# Interface Replacements in a Nanobody Designed Against Heat Shock Protein 15

The target is heat shock protein 15 from Cellvibrionales, a member of a family of small RNA-binding proteins. The site considered here comprises a loop, the helix and short strand that follow it, and the nearby amino terminus.

Target sequence: MDKVRIDKWLWAARFYKTRALAKVAVESGKIKLEGKKIKPSRQIEINDTLLIRMNFDDFIIEIKALAERRVSAARAKLLYEETPESLRQRGVERAKRQLAQSIARPTRRPNKKQRRLIHKFLES

Starting nanobody (VHH) sequence: QVQLQESGGGLVQPGGSLRLSCAASGSTSGISSMGWYRQAPGKQRELVAAISRGGITNYADSVKGRFTISRDNAKNTVYLQMNSLKPEDTAVYYCTADNTVSGVEYWGQGTQVTVSS

Predicted starting complex, target first:
């Protein structure tokens, strides 16, 4: 009754431009429900936790409203709430990427030690 | 269906405050979120604030810290407290409600807010 397919919800919430793209993302393992890979037809409900892998970031969100029709960008933000841990982790990863870009474009090339540091930093 | 009744608009001096109210009536059980948009002459309609049934809010950057949206679910009523009003807040303010399952959006007729010396 109060359930929606995950591929439809991802599209409705504007994570993907089309249902087909949302379906592909789920099938390719970019979406986890409560930590598990799932099928695009899997039904979700309010308070389920999703991990959504997009480009360079992993978003961990809690579903707060169901949707079966695509909503406006402003309203889409009301359908879910990113967890505090997810926000913190993305901030850390963004800082790591900015630091790595800064090191990778110095006035001189990084030596072996600096490259090992960059690699270690990006992996954490 | 759903009817939205707005109140609270008017003329106010810069730095003043107004409180907008919007009551929803009719088939309200399916309403997911309520909110306010505004449109100044010659400009596109823009979000001011929106609130979900569970209290999750979204504010336009231009009103953050000055406006507060709240909702009384039992009365199906949304409020917008507007403080520290500026001339650029002058616009017609529209109450909205939506049902994210059916995709239906409801809009009020709008209420004028004018901030002028």
């Amino acid at each position: 009754m109060d359930k929606v397919r995950i591929d439809k919800w991802l599209w409705a919430a504007r994570f993907y431009k089309t249902r087909a793209l949302a379906k592909v993302a789920v099938e390719s393992g970019k979406i986890k429900l409560e930590g598990k890979k799932i099928k695009p037809s899997r039904q979700i409900e309010i308070n389920d936790t999703l991990l959504i892998r997009m480009n360079f970031d992993d978003f961990i969100i809690e579903i707060k409203a169901l949707a079966e029709r695509r909503v406006s960008a402003a309203r889409a933000k009301l359908l879910y709430e990113e967890t505090p841990e997810s926000l913190r982790q993305r901030g850390v990863e963004r800082a790591k990427r900015q630091l790595a870009q800064s090191i990778a474009r110095p006035t001189r090339r990084p030596n072996k030690k600096q490259r090992r540091l960059i690699h270690k930093f990006l992996e954490s | 269906q759903v009817q939205l009744q707005e109140s609270g608009g008017g003329l106010v001096q810069p730095g003043g405050s107004l409180r907008l109210s919007c009551a929803a009536s009719g088939s309200t059980s399916g309403i997911s979120s309520m909110g306010w948009y505004r449109q100044a002459p010659g400009k596109q309609r823009e979000l001011v604030a929106a609130i979900s049934r569970g209290g999750i809010t979204n504010y336009a950057d231009s009103v953050k810290g000055r406006f507060t949206i709240s909702r009384d679910n039992a009365k199906n009523t949304v409020y917008l407290q507007m403080n520290s009003l500026k001339p650029e807040d002058t616009a017609v303010y529209y109450c909205t409600a939506d049902n994210t399952v059916s995709g239906v959006e409801y809009w009020g007729q709008g209420t004028q807010v004018t901030v002028s010396s």

Residues are numbered sequentially along each chain, not by an antibody scheme. All structures and outcomes below are computed predictions, and real binding may differ.

In the starting design, binder S33 in CDR1 and T96 and D98 in CDR3 surround R75 of the target helix. Binder L47 and N58 meet target A74, binder I56 rests against target K64 and L78, and binder T100 lies along the target loop from L66 to V71. Each mutant is made from, and compared with, the current lead, which is initially this design.

## 1. S52->A + G103->Y

With S52->A in CDR2 and G103->Y in CDR3, the nanobody is far less likely to bind, by the model. The original residues only graze target L78 and R69, respectively, and the mutant cannot be placed reliably on the target. A tyrosine may be hard to accommodate in place of glycine, but the two effects cannot be separated.

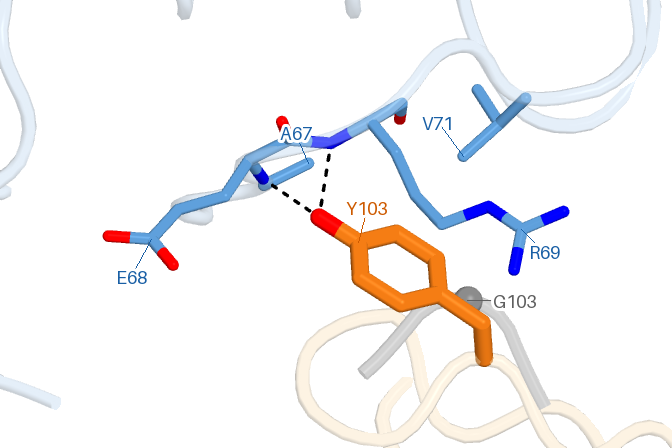
G103->Y near target A67, E68, R69 and V71, with the old side chain in gray, the new one in orange and target residues in blue. Throughout, dashed lines are the polar contacts of just the one model drawn; the discussion ignores those that don't recur across predictions.

## 2. G54->S + I56->L

The CDR2 pair G54->S + I56->L strengthens the modelled interaction and gives a new lead. Binder L56 keeps the isoleucine's contacts with target K64 and L78 and also reaches E81. S54 brushes target K64, whereas glycine had no stable partner, and binder S33 loses a hydrogen bond to target R75. Leucine branches farther from the backbone and may cover this surface better, although the serine could also contribute.

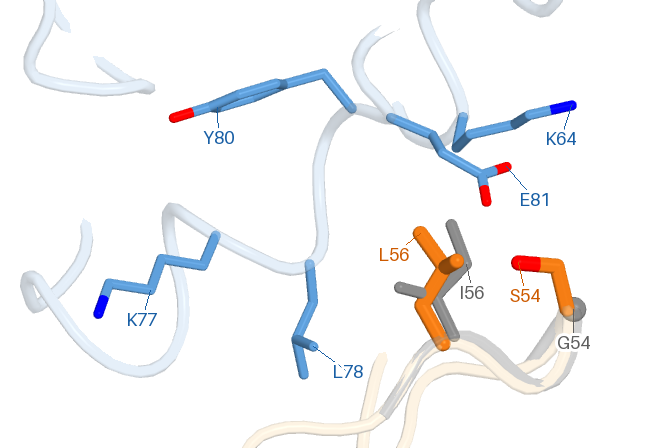
I56->L and G54->S beside target K64, L78 and E81.

## 3. A50->V

A50->V in CDR2 makes the modelled interaction much stronger and is carried forward. Alanine scarcely reaches target L78, whereas valine packs against it, suggesting that the added methyl groups fill a hydrophobic gap. Around target R75, binder S33 regains its hydrogen bond and T96 adds packing. The gain comes despite the loss of binder D98's salt bridge to R75 and of packing by binder T100 and V101 against target L79 and E68, respectively.

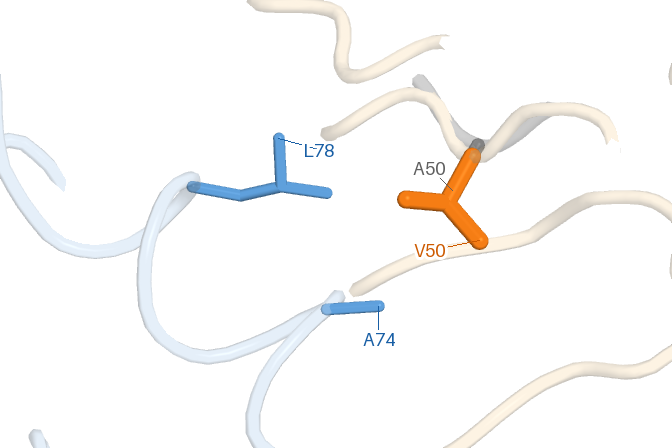
A50->V with target A74 and L78.

## 4. L56->S + T100->S

The mutant L56->S + T100->S is predicted to be much less likely to bind, and the current lead stands. Of leucine's contacts with target K64, L78 and E81, S56 retains only a faint touch on L78. S100 still hydrogen-bonds to the target backbone at L66 and E68 but loses V71 and the backbone bond to R69. Both replacements remove nonpolar surface, a plausible cost that the returning salt bridge from binder D98 does not offset.

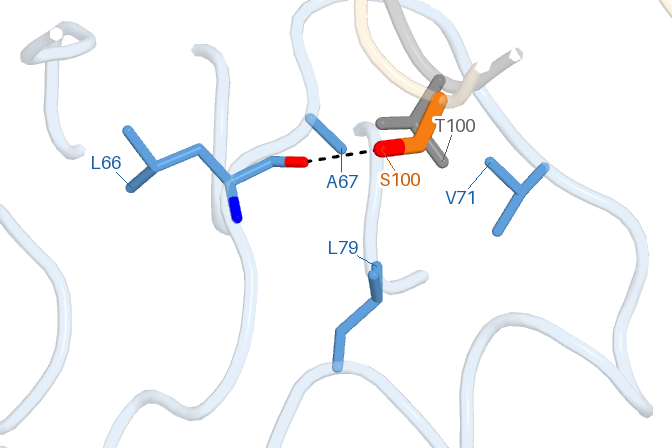
T100->S among target L66, A67, V71 and L79.

## 5. I51->V + G103->L

Combining I51->V in CDR2 with G103->L weakens the modelled interaction greatly, so neither is kept. Binder position 51 remains at the margin of target L78, while L103 gains packing against target R69 and binder D98 recovers its salt bridge. These added contacts do not explain the decline.

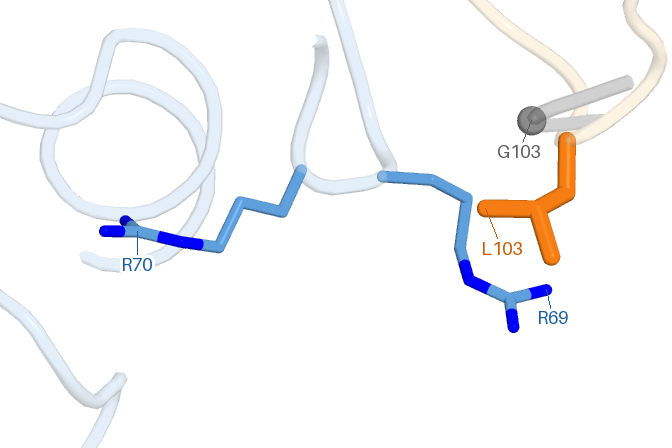
G103->L next to target R69 and R70.

## 6. I51->L + D98->E

By the model, I51->L + D98->E leaves the nanobody far less likely to bind than the current lead. L51, like isoleucine, hardly meets target L78. The longer E98 forms a salt bridge with target R75, but binder E105 loses its own bridge to that arginine and T96 loses its packing there. Glutamate may disturb the arrangement around R75, though position 51 could also be responsible.

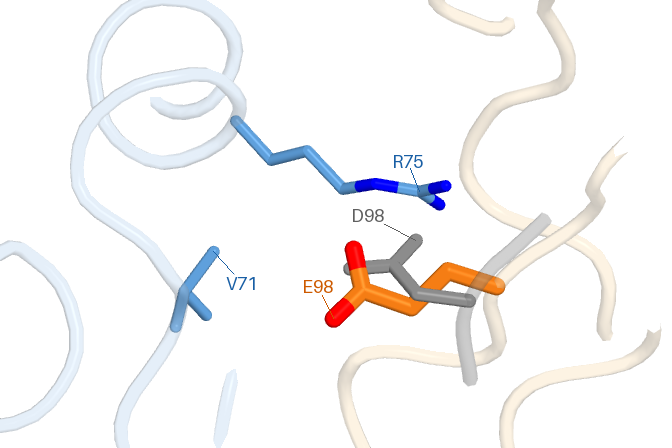
D98->E with target V71 and R75.

## 7. I51->D + D98->E

The modelled interaction also becomes much weaker with I51->D + D98->E, and the lead is unchanged. E98 again bridges to target R75 while binder T96 loses its packing, and binder T100 loses its backbone bond to target R69. Renewed CDR3 packing against target L79 and E68 does not compensate. D51 only skims target L78, but this position usually faces the nanobody core, where a charge would be costly.

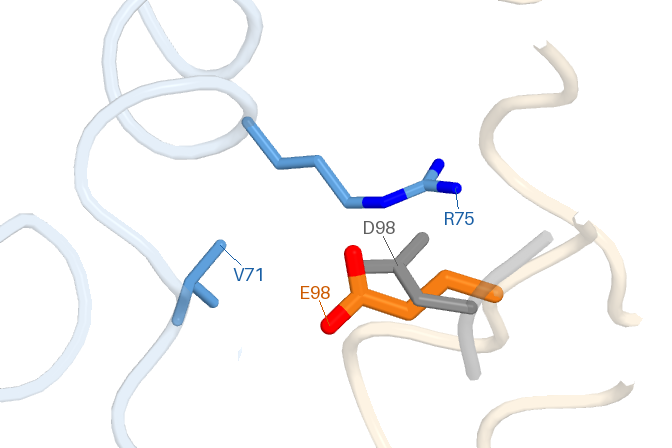
D98->E in this mutant, beside target V71 and R75.

## 8. N58->T + T100->R

N58->T + T100->R makes binding far less likely in the model and is dropped. In the lead, binder N58 in CDR2 and T100 hydrogen-bond to the target backbone at A74 and L66, respectively. Such bonds depend on side-chain reach, which both replacements alter, but the mutant's placement is too uncertain to assign new contacts.

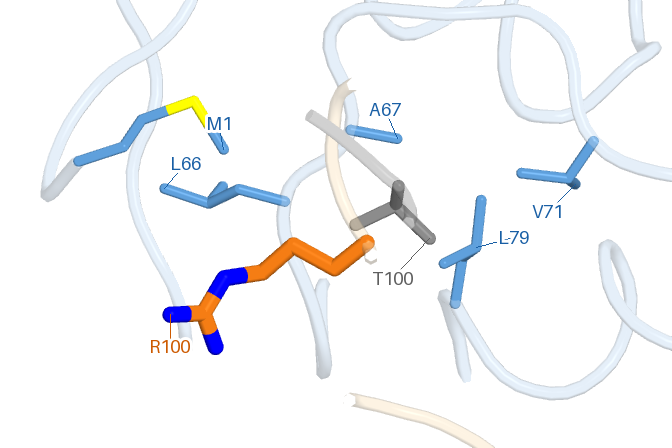
T100->R laid onto the earlier design's pose, with target M1, L66, A67, V71 and L79.

## 9. D98->Q

On its own, D98->Q sharply weakens the modelled interaction, so aspartate stays. Binder D98 lies against target R75 in the lead, while the glutamine mutant yields no dependable complex. A negative charge near the arginine may help even without a direct salt bridge. Length may matter too, since both glutamate mutants keep the charge and still fare poorly, albeit alongside a second replacement.

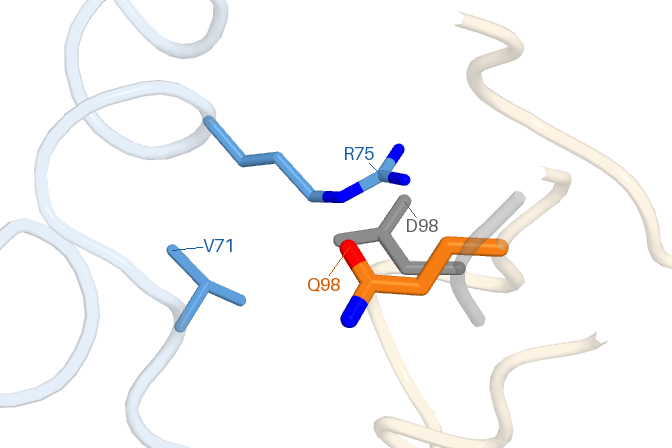
D98->Q near target V71 and R75.

## 10. S52->N + S102->G

With S52->N + S102->G, the model finds binding much less likely, and the lead is retained. In that lead, binder S52 sits against target L78 and S102 in CDR3 grazes target R69. No clear binding geometry emerges for the mutant. Asparagine might crowd L78, or glycine might loosen CDR3, but neither effect is isolated.

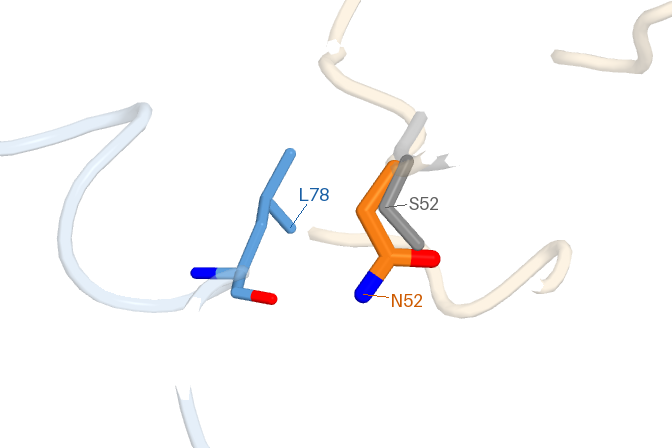
S52->N superimposed on the earlier design's pose, beside target L78.

## 11. T100->R

T100->R alone gives a far weaker modelled interaction and is not adopted. Arginine keeps the backbone bond with target E68 and reaches M1, but gives up the bonds to L66 and R69 and the packing against A67 and V71. Binder V50 gains contact with target A74 and binder D98 regains its salt bridge, without rescuing the design. The target loop appears to suit a compact residue better than a long, charged one.

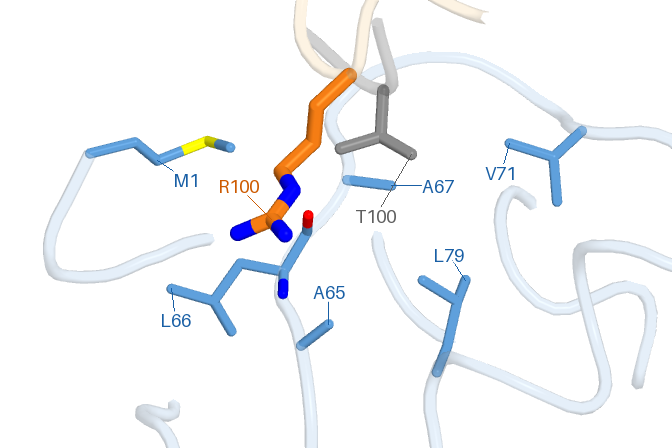
T100->R among target M1, L66, A67, V71 and L79.

## 12. T100->K + S102->E

The mutant T100->K + S102->E is much less likely to bind, by the model, and is set aside. Threonine's close fit to the target loop and serine's light contact with target R69 give way to an unresolved arrangement. Lysine plausibly shares arginine's difficulty at binder position 100, although E102 may add to it.

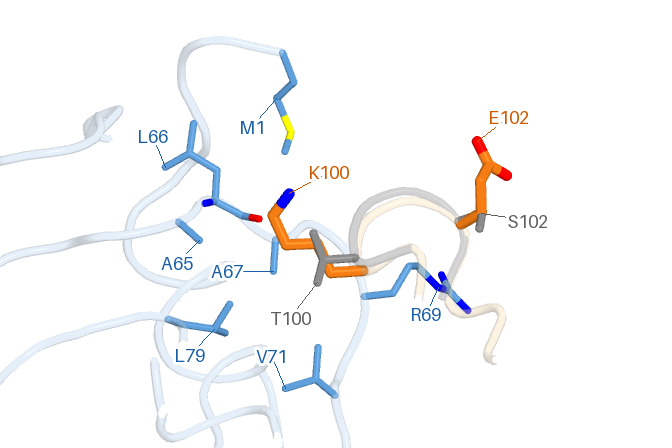
T100->K and S102->E laid onto the earlier design's pose, near target L66, A67, R69 and V71.

## 13. V50->A + L56->S

The modelled interaction gets far weaker with V50->A + L56->S, and both lead residues are kept. Binder V50 and L56 each press against target L78, with L56 also covering K64 and E81. Once both are shortened, the model finds no convincing placement, consistent with this nonpolar patch anchoring CDR2.

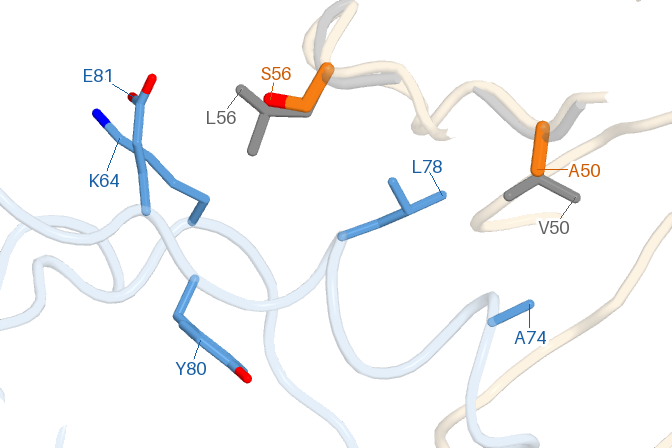
L56->S and V50->A overlaid on the earlier design's pose, with target K64, A74, L78 and E81.

## 14. S32->N + T100->P

S32->N + T100->P makes the nanobody more likely to bind, by the model, and this mutant becomes the current lead. Proline loses the hydrogen bond to target L66 and the contact with V71, but keeps A67 and the backbone bonds with E68 and R69, and adds packing against L79. In CDR1, N32 lightly meets target A65, L78 and L79, where serine had no lasting contact, and binder S33 now packs against target R75. The compact ring may hold CDR3 in a suitable shape, though the gain cannot be assigned to either replacement alone.

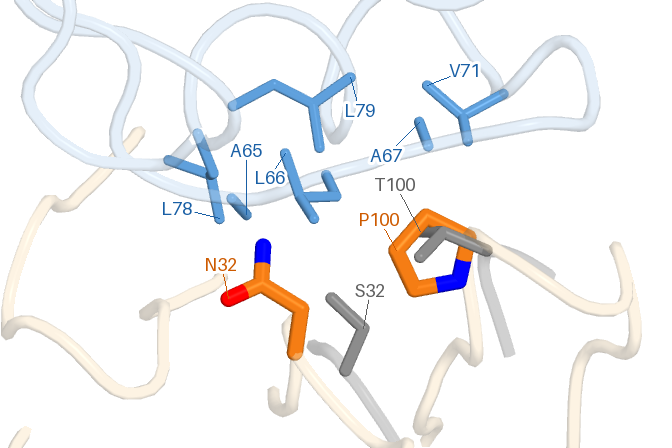
T100->P and S32->N with target A65, L66, A67, V71, L78 and L79.

## 15. S52->R + P100->L

Introducing S52->R + P100->L greatly weakens the modelled interaction, leaving the lead in place. Binder S52 fits against target L78, and P100 against target A67 and L79, whereas the mutant has no trustworthy docked position. Both new side chains are larger, so crowding is a reasonable inference.

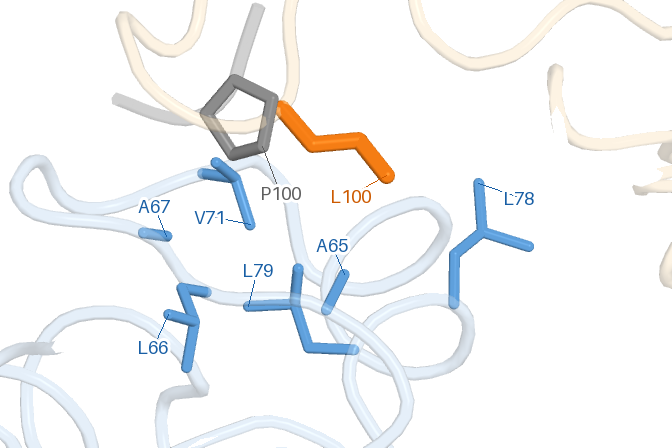
P100->L among target A67, V71, L78 and L79.

## 16. P100->D + S102->K

Binding is predicted to be far less likely after P100->D + S102->K, which is discarded. D100 contacts target V71 but loses proline's packing and its backbone bonds to E68 and R69, while K102 stays as peripheral to target R69 as serine. Binder S33 and T96 also cease packing against target R75. A carboxylate is probably ill suited to the nonpolar surface of target A67 and L79.

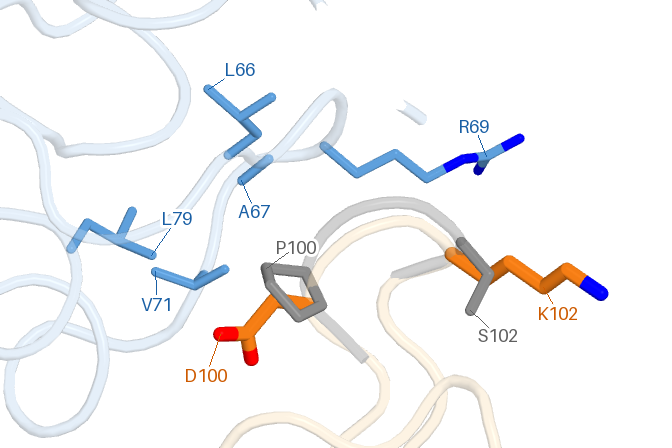
P100->D and S102->K near target A67, R69, V71 and L79.

## 17. S102->A

S102->A leaves the modelled interaction essentially unchanged, and the lead keeps its serine. Either residue only brushes target R69, although binder S33 loses its packing against target R75 in the mutant. The hydroxyl at binder position 102 therefore seems to contribute little.

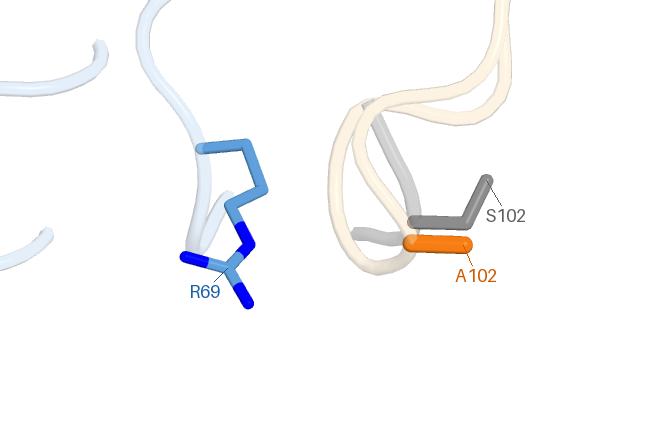
S102->A beside target R69.

## The final design and what the predictions favor

The best design overall is mutant 14, which carries S32->N + A50->V + G54->S + I56->L + T100->P. By the model, it is far more likely to bind than the starting nanobody, and its interface is predicted with confidence.

Final sequence: QVQLQESGGGLVQPGGSLRLSCAASGSTSGINSMGWYRQAPGKQRELVAVISRSGLTNYADSVKGRFTISRDNAKNTVYLQMNSLKPEDTAVYYCTADNPVSGVEYWGQGTQVTVSS

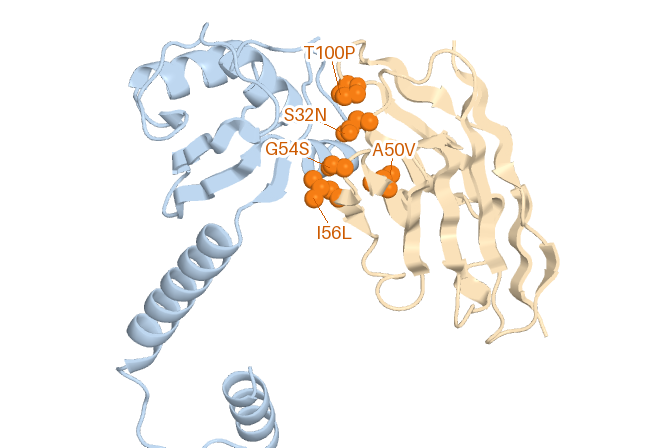
The whole final complex, with the target in pale blue, the binder in pale orange and the side chains that differ from the start as orange spheres.

The predictions favor close nonpolar packing around target L78. Valine at binder position 50 is the only replacement shown to help on its own, and it is accompanied by leucine at 56 and a small serine at 52. On the same helix, target A74 receives packing from framework L47 and a hydrogen bond to its backbone from binder N58.

At target R75, the model prefers a polar surround of binder S33, T96, D98 and E105, with a short acidic residue at 98 and the salt bridge supplied by E105. Along the target loop, it prefers a compact, uncharged residue at binder position 100, proline or threonine, that rests against target A67 and preserves the backbone bonds with E68 and R69.

The predictions argue most directly against arginine at binder position 100 and glutamine at 98. Paired replacements also caution against other charged or bulky residues at 100, shrinking 56, or altering 51, 52 or 103, whereas 102 tolerates alanine. An added salt bridge alone is a poor guide, since several mutants gain one while their modelled interaction becomes much weaker.